A nanobody against a Dysgonomonas adhesin-like protein

The surface we are looking at is a largely hydrophobic patch where a strand runs beside a helix, with acidic side chains along its edge. It belongs to a surface-adhesin protein E-like domain-containing protein from an unclassified Dysgonomonas, and our sequence may be just one domain of it. Every structure here is a prediction, and every effect comes from a computed assessment of the interface, with nothing measured.

Here is the target: MHKILFSFVFIFTTFLTYAQNTIDDKWKLFAVTEDGVEVYLDTTSIKRVNNEYRVLSKKVYATALAKENYKETFVAAFSKTEKKPEKVAKKMKRWDDLAYTIVEYSFDCLNKRFRTLTITDYSSKNKEIVKTKTPKNRGWTNIEGDDMGDLMRFFVCDYEQ

And here is the starting nanobody: QVQLQESGGGLVQAGGSLRLSCAASGNTSSINFMGWYRQAPGKEREFVAGIFFDIPIYADSVKGRFTISRDNAKNTVYLQMNSLKPEDTAVYYCAAFIATENKFYWGQGTQVTVSS

In silico complex, binder last:
């Protein structure tokens, strides 16, 4: 009786761990930046749309420095049109609970280039803070050989063939 | 830090086969890519084959002729090269990408020479 209860508890704990790992397995760690942004790819999100391949990435701001650096880009943008620092700070309160960003990339496999389609910032409660869309036919980045961009291209462009 | 050690290069006749090995040692826990690049004299280094997110990927020039495999217990990847051609002649470099360092590590290279 006691041995059966102990074994059952062990098996149940193993199932919970596998289930959580299976859910988390779609997010594969791609890289960690110097300031502590953890960059994941969702390997189950790869899909062909017309002549391009799309993939989702998740950026987790794992350090205060990572959050600060990302938020600085919005401070700079707001300061172009708002002269009063206290009004910029008020606009920035939307990002007080910034936890992660979802980025949709599109790969042009034939021309070895990629672009960002959307960027969506999320809170720790999974609430959308802001969503930004890249204008059509803009923001292309050429992929150079022997770097992570080229590996991502090979992975994304061949994944569903 | 990660160290990569290649082996298995050499001289072979066209149509022949070779098997390369690359063993990783050191802090290997966050390797998300391990594989092979090659560089012929006067040319830029190019991707050959590797395992990225546990999935084999290949350059078009080697598909159907080369096979990448991995022994996770040994942190070792193998490149089986069949139907070798003179244009496969190059120094073959093992490469690993360490996600937590955002950095490639490279081996010293092993020469593969395919004679006609």
């Amino acid at each position: 009786m006691h041995k059966i209860l102990f074994s059952f508890v062990f098996i149940f704990t193993t199932f919970l761990t596998y289930a959580q790992n299976t859910i988390d397995d779609k997010w594969k760690l791609f890289a960690v930046t110097e300031d502590g942004v953890e960059v994941y790819l969702d390997t189950t999100s790869i899909k062909r749309v017309n002549n391009e391949y799309r993939v989702l990435s998740k950026k987790v701001y794992a350090t205060a420095l990572a959050k600060e650096n990302y938020k600085e880009t919005f401070v700079a943008a707001f300061s172009k049109t708002e002269k009063k620092p206290e009004k910029v700070a008020k606009k920035m309160k939307r990002w007080d609970d910034l936890a992660y960003t979802i980025v949709e990339y599109s790969f042009d496999c034939l021309n070895k280039r990629f672009r960002t389609l959307t960027i969506t910032d999320y809170s720790s409660k999974n609430k959308e803070i802001v969503k930004t869309k890249t204008p059509k036919n803009r923001g292309w980045t050429n992929i150079e050989g022997d770097d992570m961009g080229d590996l991502m291209r090979f992975f994304v462009c061949d994944y569903e063939q | 830090q990660v160290q990569l050690q290649e082996s298995g290069g050499g001289l072979v006749q066209a149509g022949g086969s070779l098997r390369l090995s690359c063993a990783a040692s050191g802090n290997t826990s966050s390797i998300n890519f391990m594989g092979w690049y090659r560089q012929a004299p006067g040319k830029e280094r190019e991707f050959v084959a590797g395992i990225f997110f546990d999935i084999p990927i290949y350059a078009d020039s080697v598909k159907g002729r080369f096979t990448i495999s991995r022994d996770n217990a040994k942190n070792t990847v193998y490149l089986q090269m069949n139907s070798l051609k003179p244009e496969d002649t190059a120094v073959y470099y093992c490469a690993a990408f360490i996600a937590t360092e955002n950095k490639f590590y490279w081996g010293q290279g092993t020469q593969v020479t395919v004679s006609s």

Both chains are numbered sequentially, without an antibody numbering scheme. The target's strand runs from Lys28 to Thr33, its helix presents Met148, Leu151, Phe154, Phe155, Asp158 and Tyr159, and Asp146 and Asp147 lie in the loop just before that helix. The nanobody covers this patch with its CDR loops and part of its framework. Each variant is built on the best design so far and compared with it. We call that design the reference.

We begin with F33H and F52Y. The binder's Phe33, in CDR1, rests on the target's Leu151, while Phe52, in CDR2, lies against target Phe30, Met148, Leu151 and Phe155. The variant ranks far worse, and the prediction cannot place it reliably. Both substitutions bring polar atoms to a greasy surface, but we cannot tell their effects apart here.

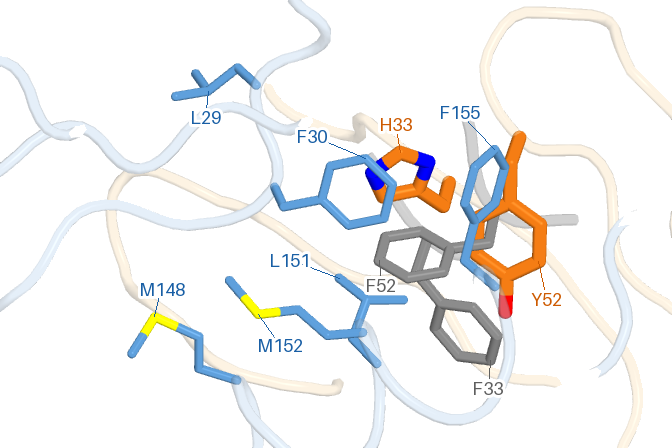
F33H and F52Y near target Phe30, Met148, Leu151 and Phe155, with old side chains gray, new ones orange and target residues blue. Throughout, dashed lines are the polar contacts of just the one model drawn; some don't hold up in repeat predictions, and the text doesn't count them.

Now take F52Y alone, adding a hydroxyl to the ring that bridges the target's strand and helix. This also ranks far worse, with no dependable pose. A likely reason is that the hydroxyl finds neither room nor a hydrogen-bond partner among those hydrophobic side chains.

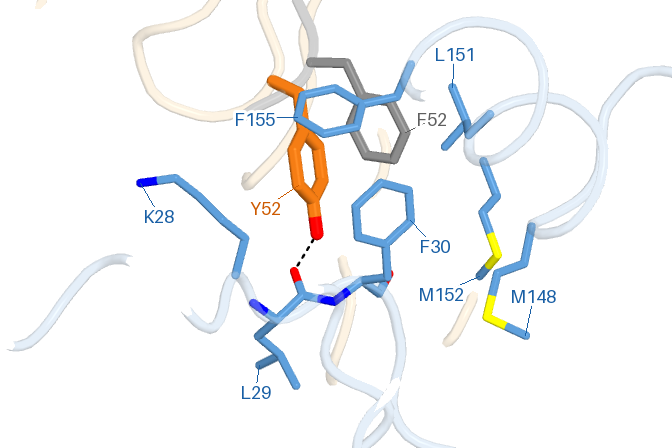
F52Y beside target Phe30, Met148, Leu151 and Phe155.

The next variant combines F53M in CDR2 with E101T and F104N in CDR3. Phe53 covers target Lys28, Leu29, Phe30, Leu41 and Phe155; Glu101 only grazes target Val32; Phe104 meets target Asp147, Met148 and Leu151. The result ranks far worse and has no settled position. Losing the aromatic rings is a plausible cause, though no single substitution can be blamed.

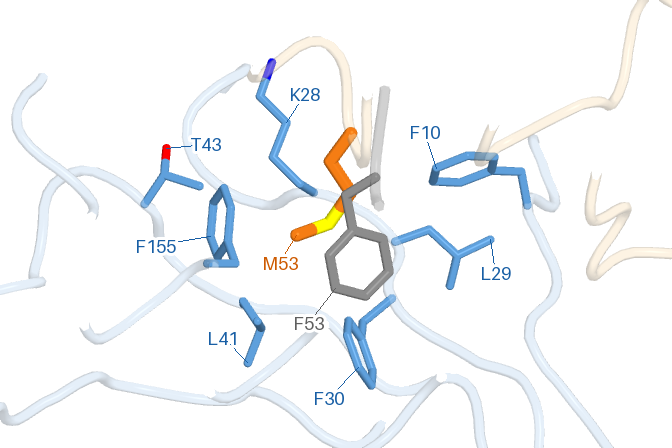
F53M near target Lys28, Leu29, Phe30, Leu41 and Phe155.

F33G and F97I remove the ring on the target's Leu151 and replace the CDR3 ring that touches its Ala31 and Met148. Together they rank far worse, and the binding mode becomes uncertain. Glycine offers no side chain and isoleucine has a shorter reach, so both may leave gaps.

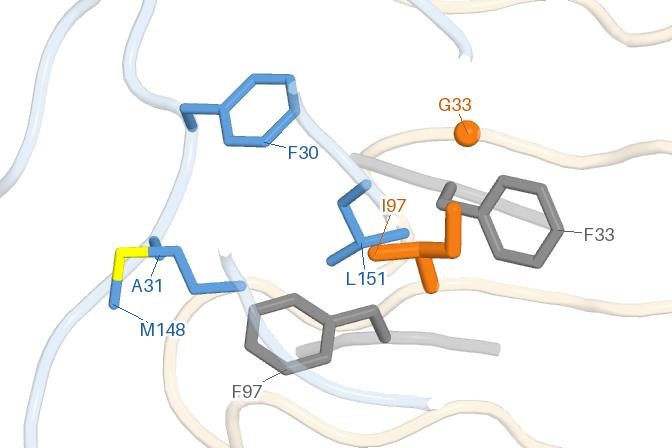
F97I and F33G beside target Phe30, Ala31, Met148 and Leu151.

With F33S, a small polar side chain replaces that same ring on Leu151. The variant ranks worse. Ser33 hardly reaches the leucine, and the nanobody shifts. Its Glu44 gains a salt bridge to target Lys112, and its Ile57 reaches target Asp158 and Tyr159. However, its Asn32 loses hydrogen bonds to the backbone of target Leu29 and Phe30, and its Tyr37 leaves target Asp146. The ring seems to help hold the whole binder in position.

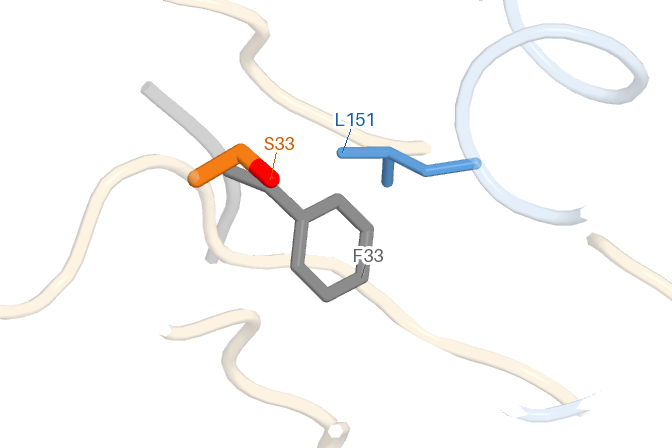
F33S next to target Leu151.

We turn to I98L and T100L in CDR3. Ile98 has no consistent contact with the target, and Thr100 just brushes its Leu29 and Val32. This pair ranks better, and both leucines go forward in the new reference. The contacts at these positions are essentially unchanged and do not explain the gain. Trading β-branched residues for leucine might ease the loop's conformation, but that is conjecture.

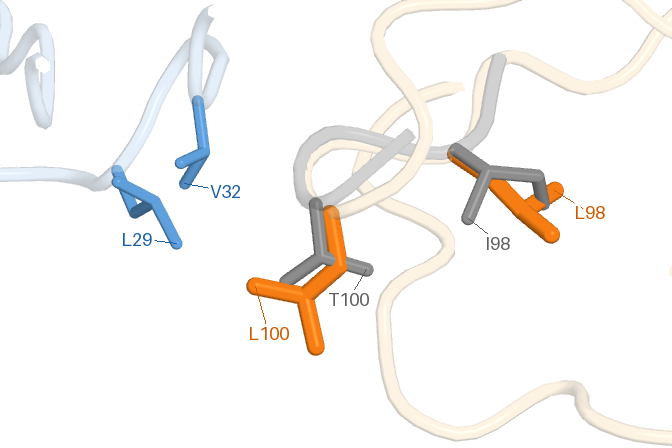
T100L and I98L, with target Leu29 and Val32.

F33L puts an aliphatic side chain in place of the ring on target Leu151. It ranks far worse, and no reliable complex emerges. Hydrophobicity alone is apparently insufficient, and the flat shape of phenylalanine may matter. The contacts do not tell us why leucine costs more than serine did on the earlier reference.

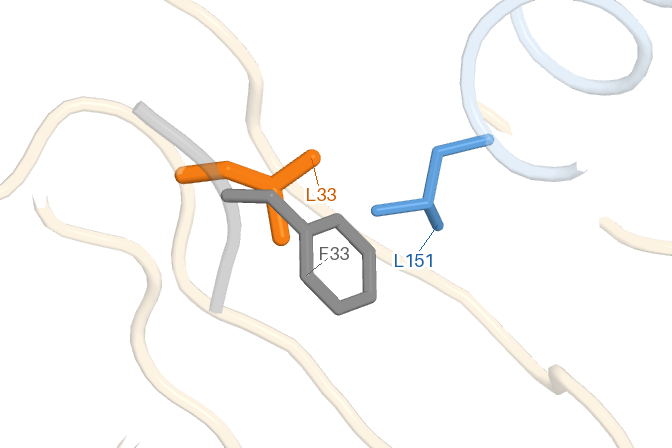
F33L next to target Leu151.

Next come F33D, F97L and F104Y. The original rings touch the target at Leu151, at Ala31 and Met148, and at Asp147 and Leu151, respectively. The combination ranks far worse, without a trustworthy pose. A carboxylate against leucine is chemically unfavorable, although the other substitutions may contribute too.

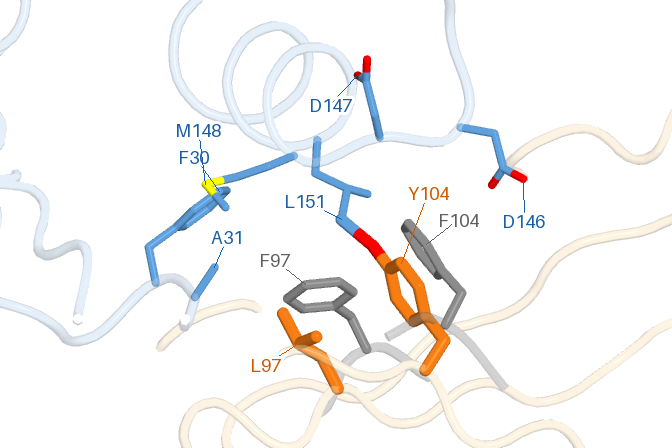
F104Y and F97L near target Ala31, Asp147, Met148 and Leu151.

F104V shortens the CDR3 side chain that lies against target Asp147 and Leu151. On its own, it ranks far worse. Val104 keeps no regular contact with the target. The binder's Phe53 also loses target Leu41, and its Asn102 loses target Ala31. Valine is probably too short to reach the start of the helix.

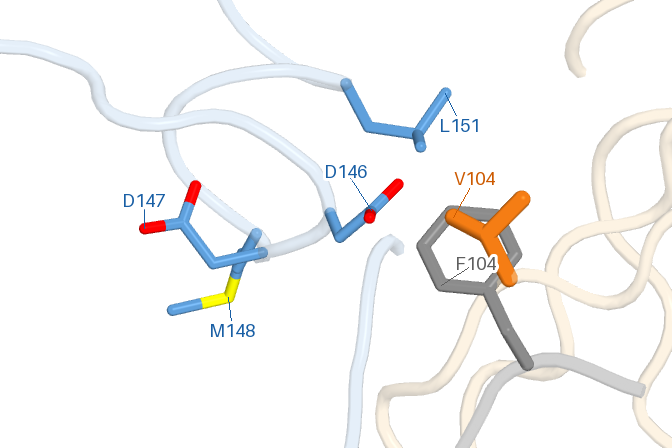
F104V with target Asp146, Asp147, Met148 and Leu151.

Consider F97I with L100I. Phe97 sits against target Ala31 and Met148, whereas Leu100 only skims target Leu29 and Val32. The pair ranks far worse, and its placement is unresolved. Phe97 is the more engaged residue and so the likelier source of the loss, but β-branching at either position could disturb CDR3.

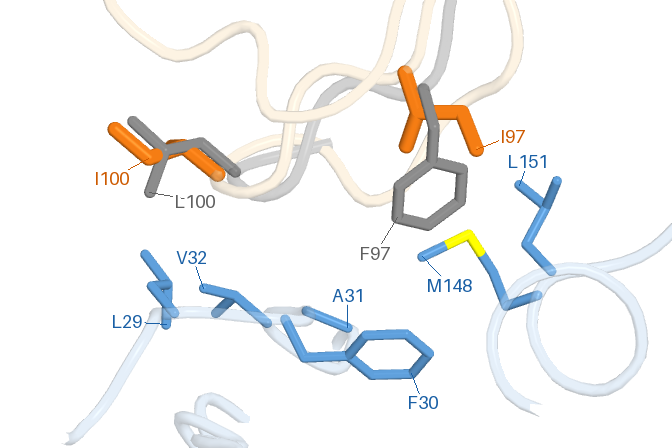
F97I and L100I near target Leu29, Ala31, Val32 and Met148.

Another variant joins F52W, Y58H and F97I. In this reference, Phe52 contacts target Phe30, Leu151 and Phe155; Tyr58, also in CDR2, lightly touches target Phe154 and Asp158; and Phe97 meets target Ala31 and Met148. It ranks far worse, again with no clear pose. Tryptophan may crowd its site, but F97I has appeared in other losing variants, so we cannot single it out.

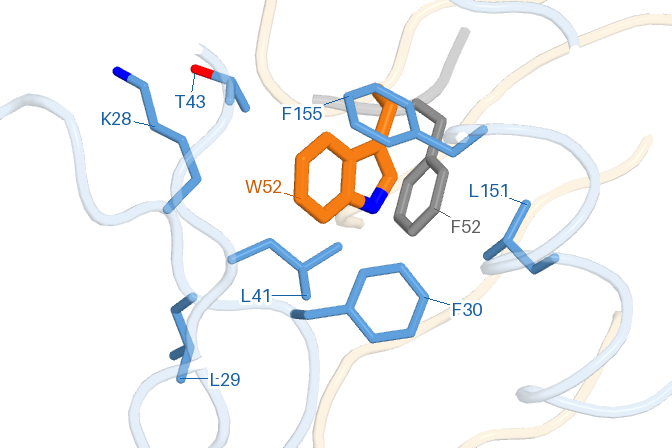
F52W among target Phe30, Leu151 and Phe155.

F97M exchanges the ring on target Ala31 and Met148 for a flexible hydrophobic chain. This one ranks worse. Met97 stays in the interface, keeping Met148 and reaching target Phe30 and Leu151, but it gives up Ala31. Methionine seems able to occupy the space while filling it less well than a rigid ring.

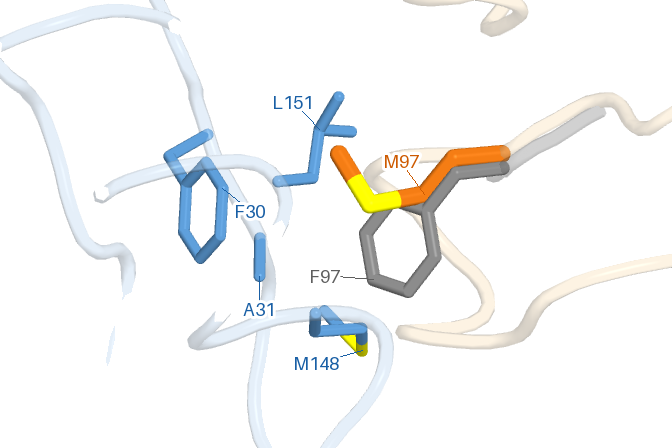
F97M among target Phe30, Ala31, Met148 and Leu151.

F33G and F52Y together alter the rings that share the target's Leu151, with Phe52 also touching its Phe30 and Phe155. The variant ranks far worse and cannot be docked with confidence. That agrees with F52Y alone, and gives no sign that emptying position 33 makes useful room for the hydroxyl.

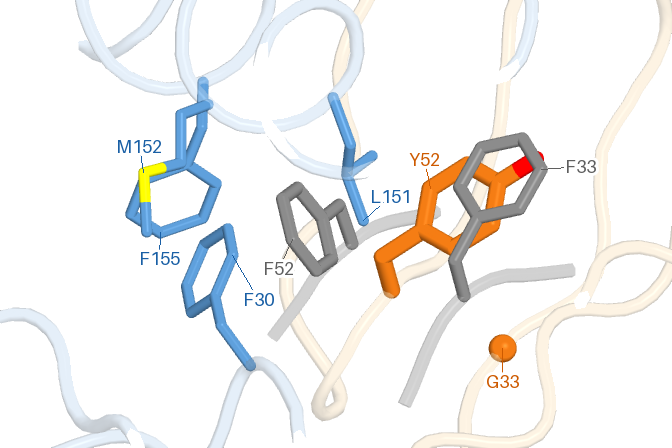
F52Y and F33G near target Phe30, Leu151 and Phe155.

Now N32M, in CDR1, where Asn32 hydrogen-bonds to the backbone of target Leu29 and Phe30. The substitution ranks better and joins the reference. Met32 gives up those bonds and lies against Phe30 instead. Elsewhere, the binder's Tyr37 gains target Phe154, its Ile57 gains target Tyr159, and its Lys63 pairs with target Glu160, while the Phe53 contact with Leu41 and the Asn102 contact with Ala31 disappear. Covering an aromatic side chain may be worth more here than hydrogen bonds that compete with water, though the rearranged contacts could also contribute.

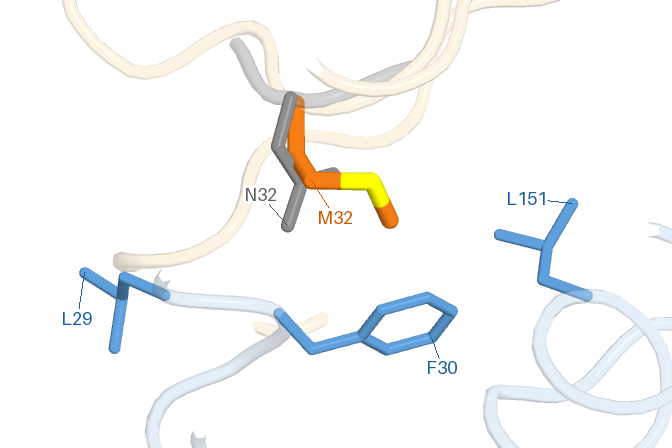
N32M beside target Leu29, Phe30 and Leu151.

On that reference we try M32Y, F97L and A99F. Met32 touches target Phe30, and Phe97 touches target Ala31, Met148 and Leu151. Ala99, in CDR3, rests on target Leu29 and makes a backbone-to-backbone hydrogen bond with target Val32. The outcome is a far worse ranking and an uncertain pose. A large ring at position 99 could push the backbones apart, but the other changes prevent a firm conclusion.

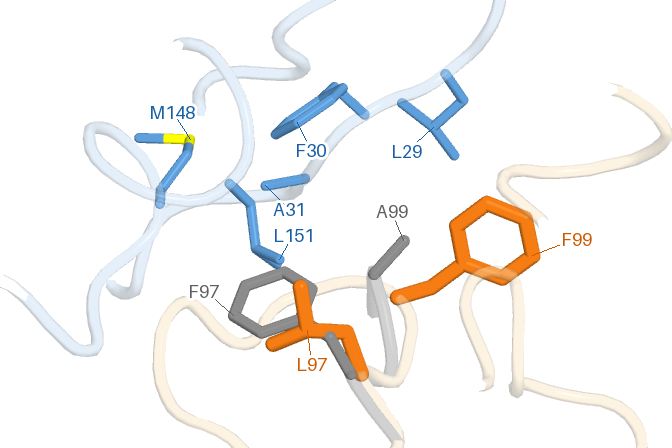
A99F and F97L near target Leu29, Phe30, Ala31 and Met148, with the variant laid onto the earlier design's pose.

F52I puts a smaller, branched side chain where the ring meets target Phe30, Leu151 and Phe155. It ranks far worse. Ile52 retains only Phe155. The binder's Tyr37 and Ile57 lose their recent contacts with Phe154 and Tyr159, and its Lys63 switches from target Glu160 to Asp158. In this setting, isoleucine appears unable to bridge strand and helix.

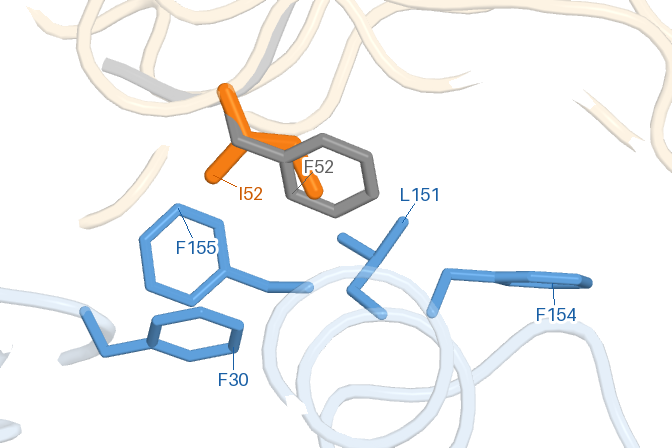
F52I with target Phe30, Leu151, Phe154 and Phe155.

Then we have F52Y, Y58V and F104V. Phe52 has the contacts just described, Tyr58 grazes target Asp158, and Phe104 lies along target Asp146, Asp147 and Leu151. This combination ranks far worse, with no credible placement. F52Y and F104V were each costly alone, so we learn little about Y58V.

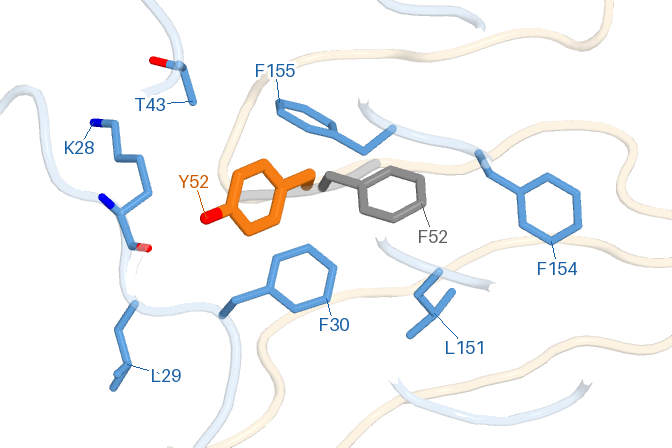
F52Y near target Phe30, Leu151 and Phe155, with the variant laid onto the earlier design's pose.

Now take F52I, I55R and P56R, all in CDR2. Phe52 spans target Phe30, Leu151 and Phe155, Ile55 leans on target Phe155 and Tyr159, and Pro56 makes no lasting contact. The variant ranks better and becomes the reference. This time Ile52 reaches Phe30 and Leu151 as well as Phe155. Arg55 lies against Phe155 and hydrogen-bonds to its backbone, while Arg56 just reaches target Asp158.

The binder's Ile57 also trades target Tyr159 for Phe154, which its Tyr37 leaves. Its Asn102 regains target Ala31, its Trp106 meets target Asp146, and a like-charge approach between binder Asp60 and target Asp158 disappears. Since F52I alone ranks far worse on the same reference, the rescue comes from the neighboring substitutions, though we cannot separate them. Positive charge should suit this acidic end of the helix, and removing proline may let the loop seat isoleucine differently.

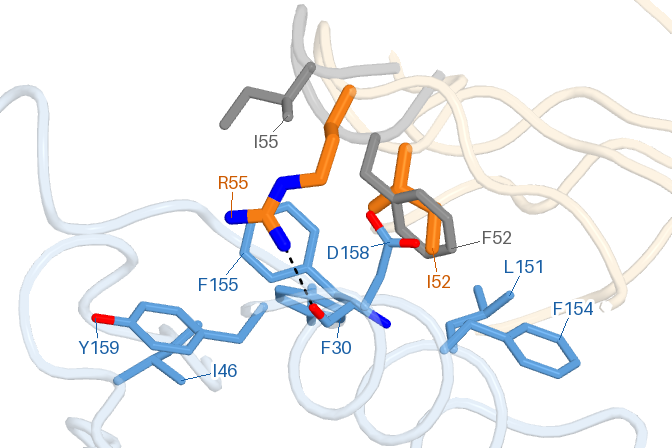
F52I and I55R near target Phe30, Leu151, Phe155, Asp158 and Tyr159.

That variant is the best overall. It carries N32M, F52I, I55R, P56R, I98L and T100L, ranks far better than the starting nanobody, and has a confidently predicted interface.

Its sequence is: QVQLQESGGGLVQAGGSLRLSCAASGNTSSIMFMGWYRQAPGKEREFVAGIIFDRRIYADSVKGRFTISRDNAKNTVYLQMNSLKPEDTAVYYCAAFLALENKFYWGQGTQVTVSS

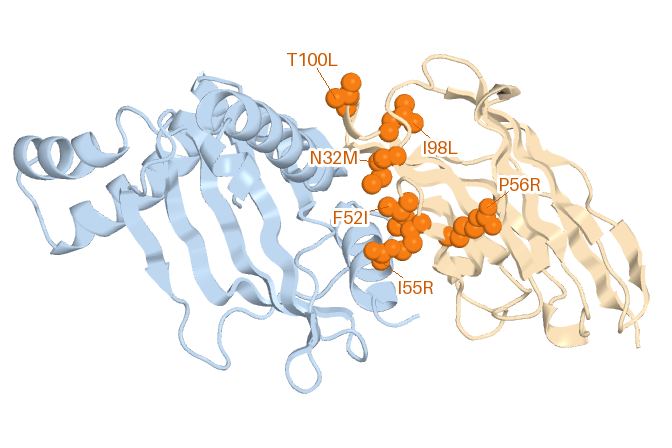
The whole final complex, with the target pale blue, the binder pale orange and side chains that differ from the start as orange spheres.

So what does this target want? The predictions favor close hydrophobic coverage of its Phe30, Leu151 and Phe155. On the binder, they favor phenylalanine at 33, 97 and 104, where every single substitution tried ranks worse or far worse, and methionine over asparagine at 32. Position 52 suits a nonpolar side chain matched to its loop: phenylalanine in the original CDR2, or isoleucine alongside Arg55 and Arg56. The binder's Phe53 and Ala99 stay against the strand, with Ala99 bonded to the backbone of target Val32, although neither was changed alone. The leucines at 98 and 100 are favored as a pair.

Around that core, the modelled complex uses the binder's Phe47 and Ile57 to cover target Phe154, and places positive side chains near the acidic rim, with binder Arg45 at target Asp146 and Arg56 near target Asp158. The predictions argue against adding a hydroxyl at 52, shrinking the rings at 33, 97 or 104, and using isoleucine at 52 without the accompanying loop changes.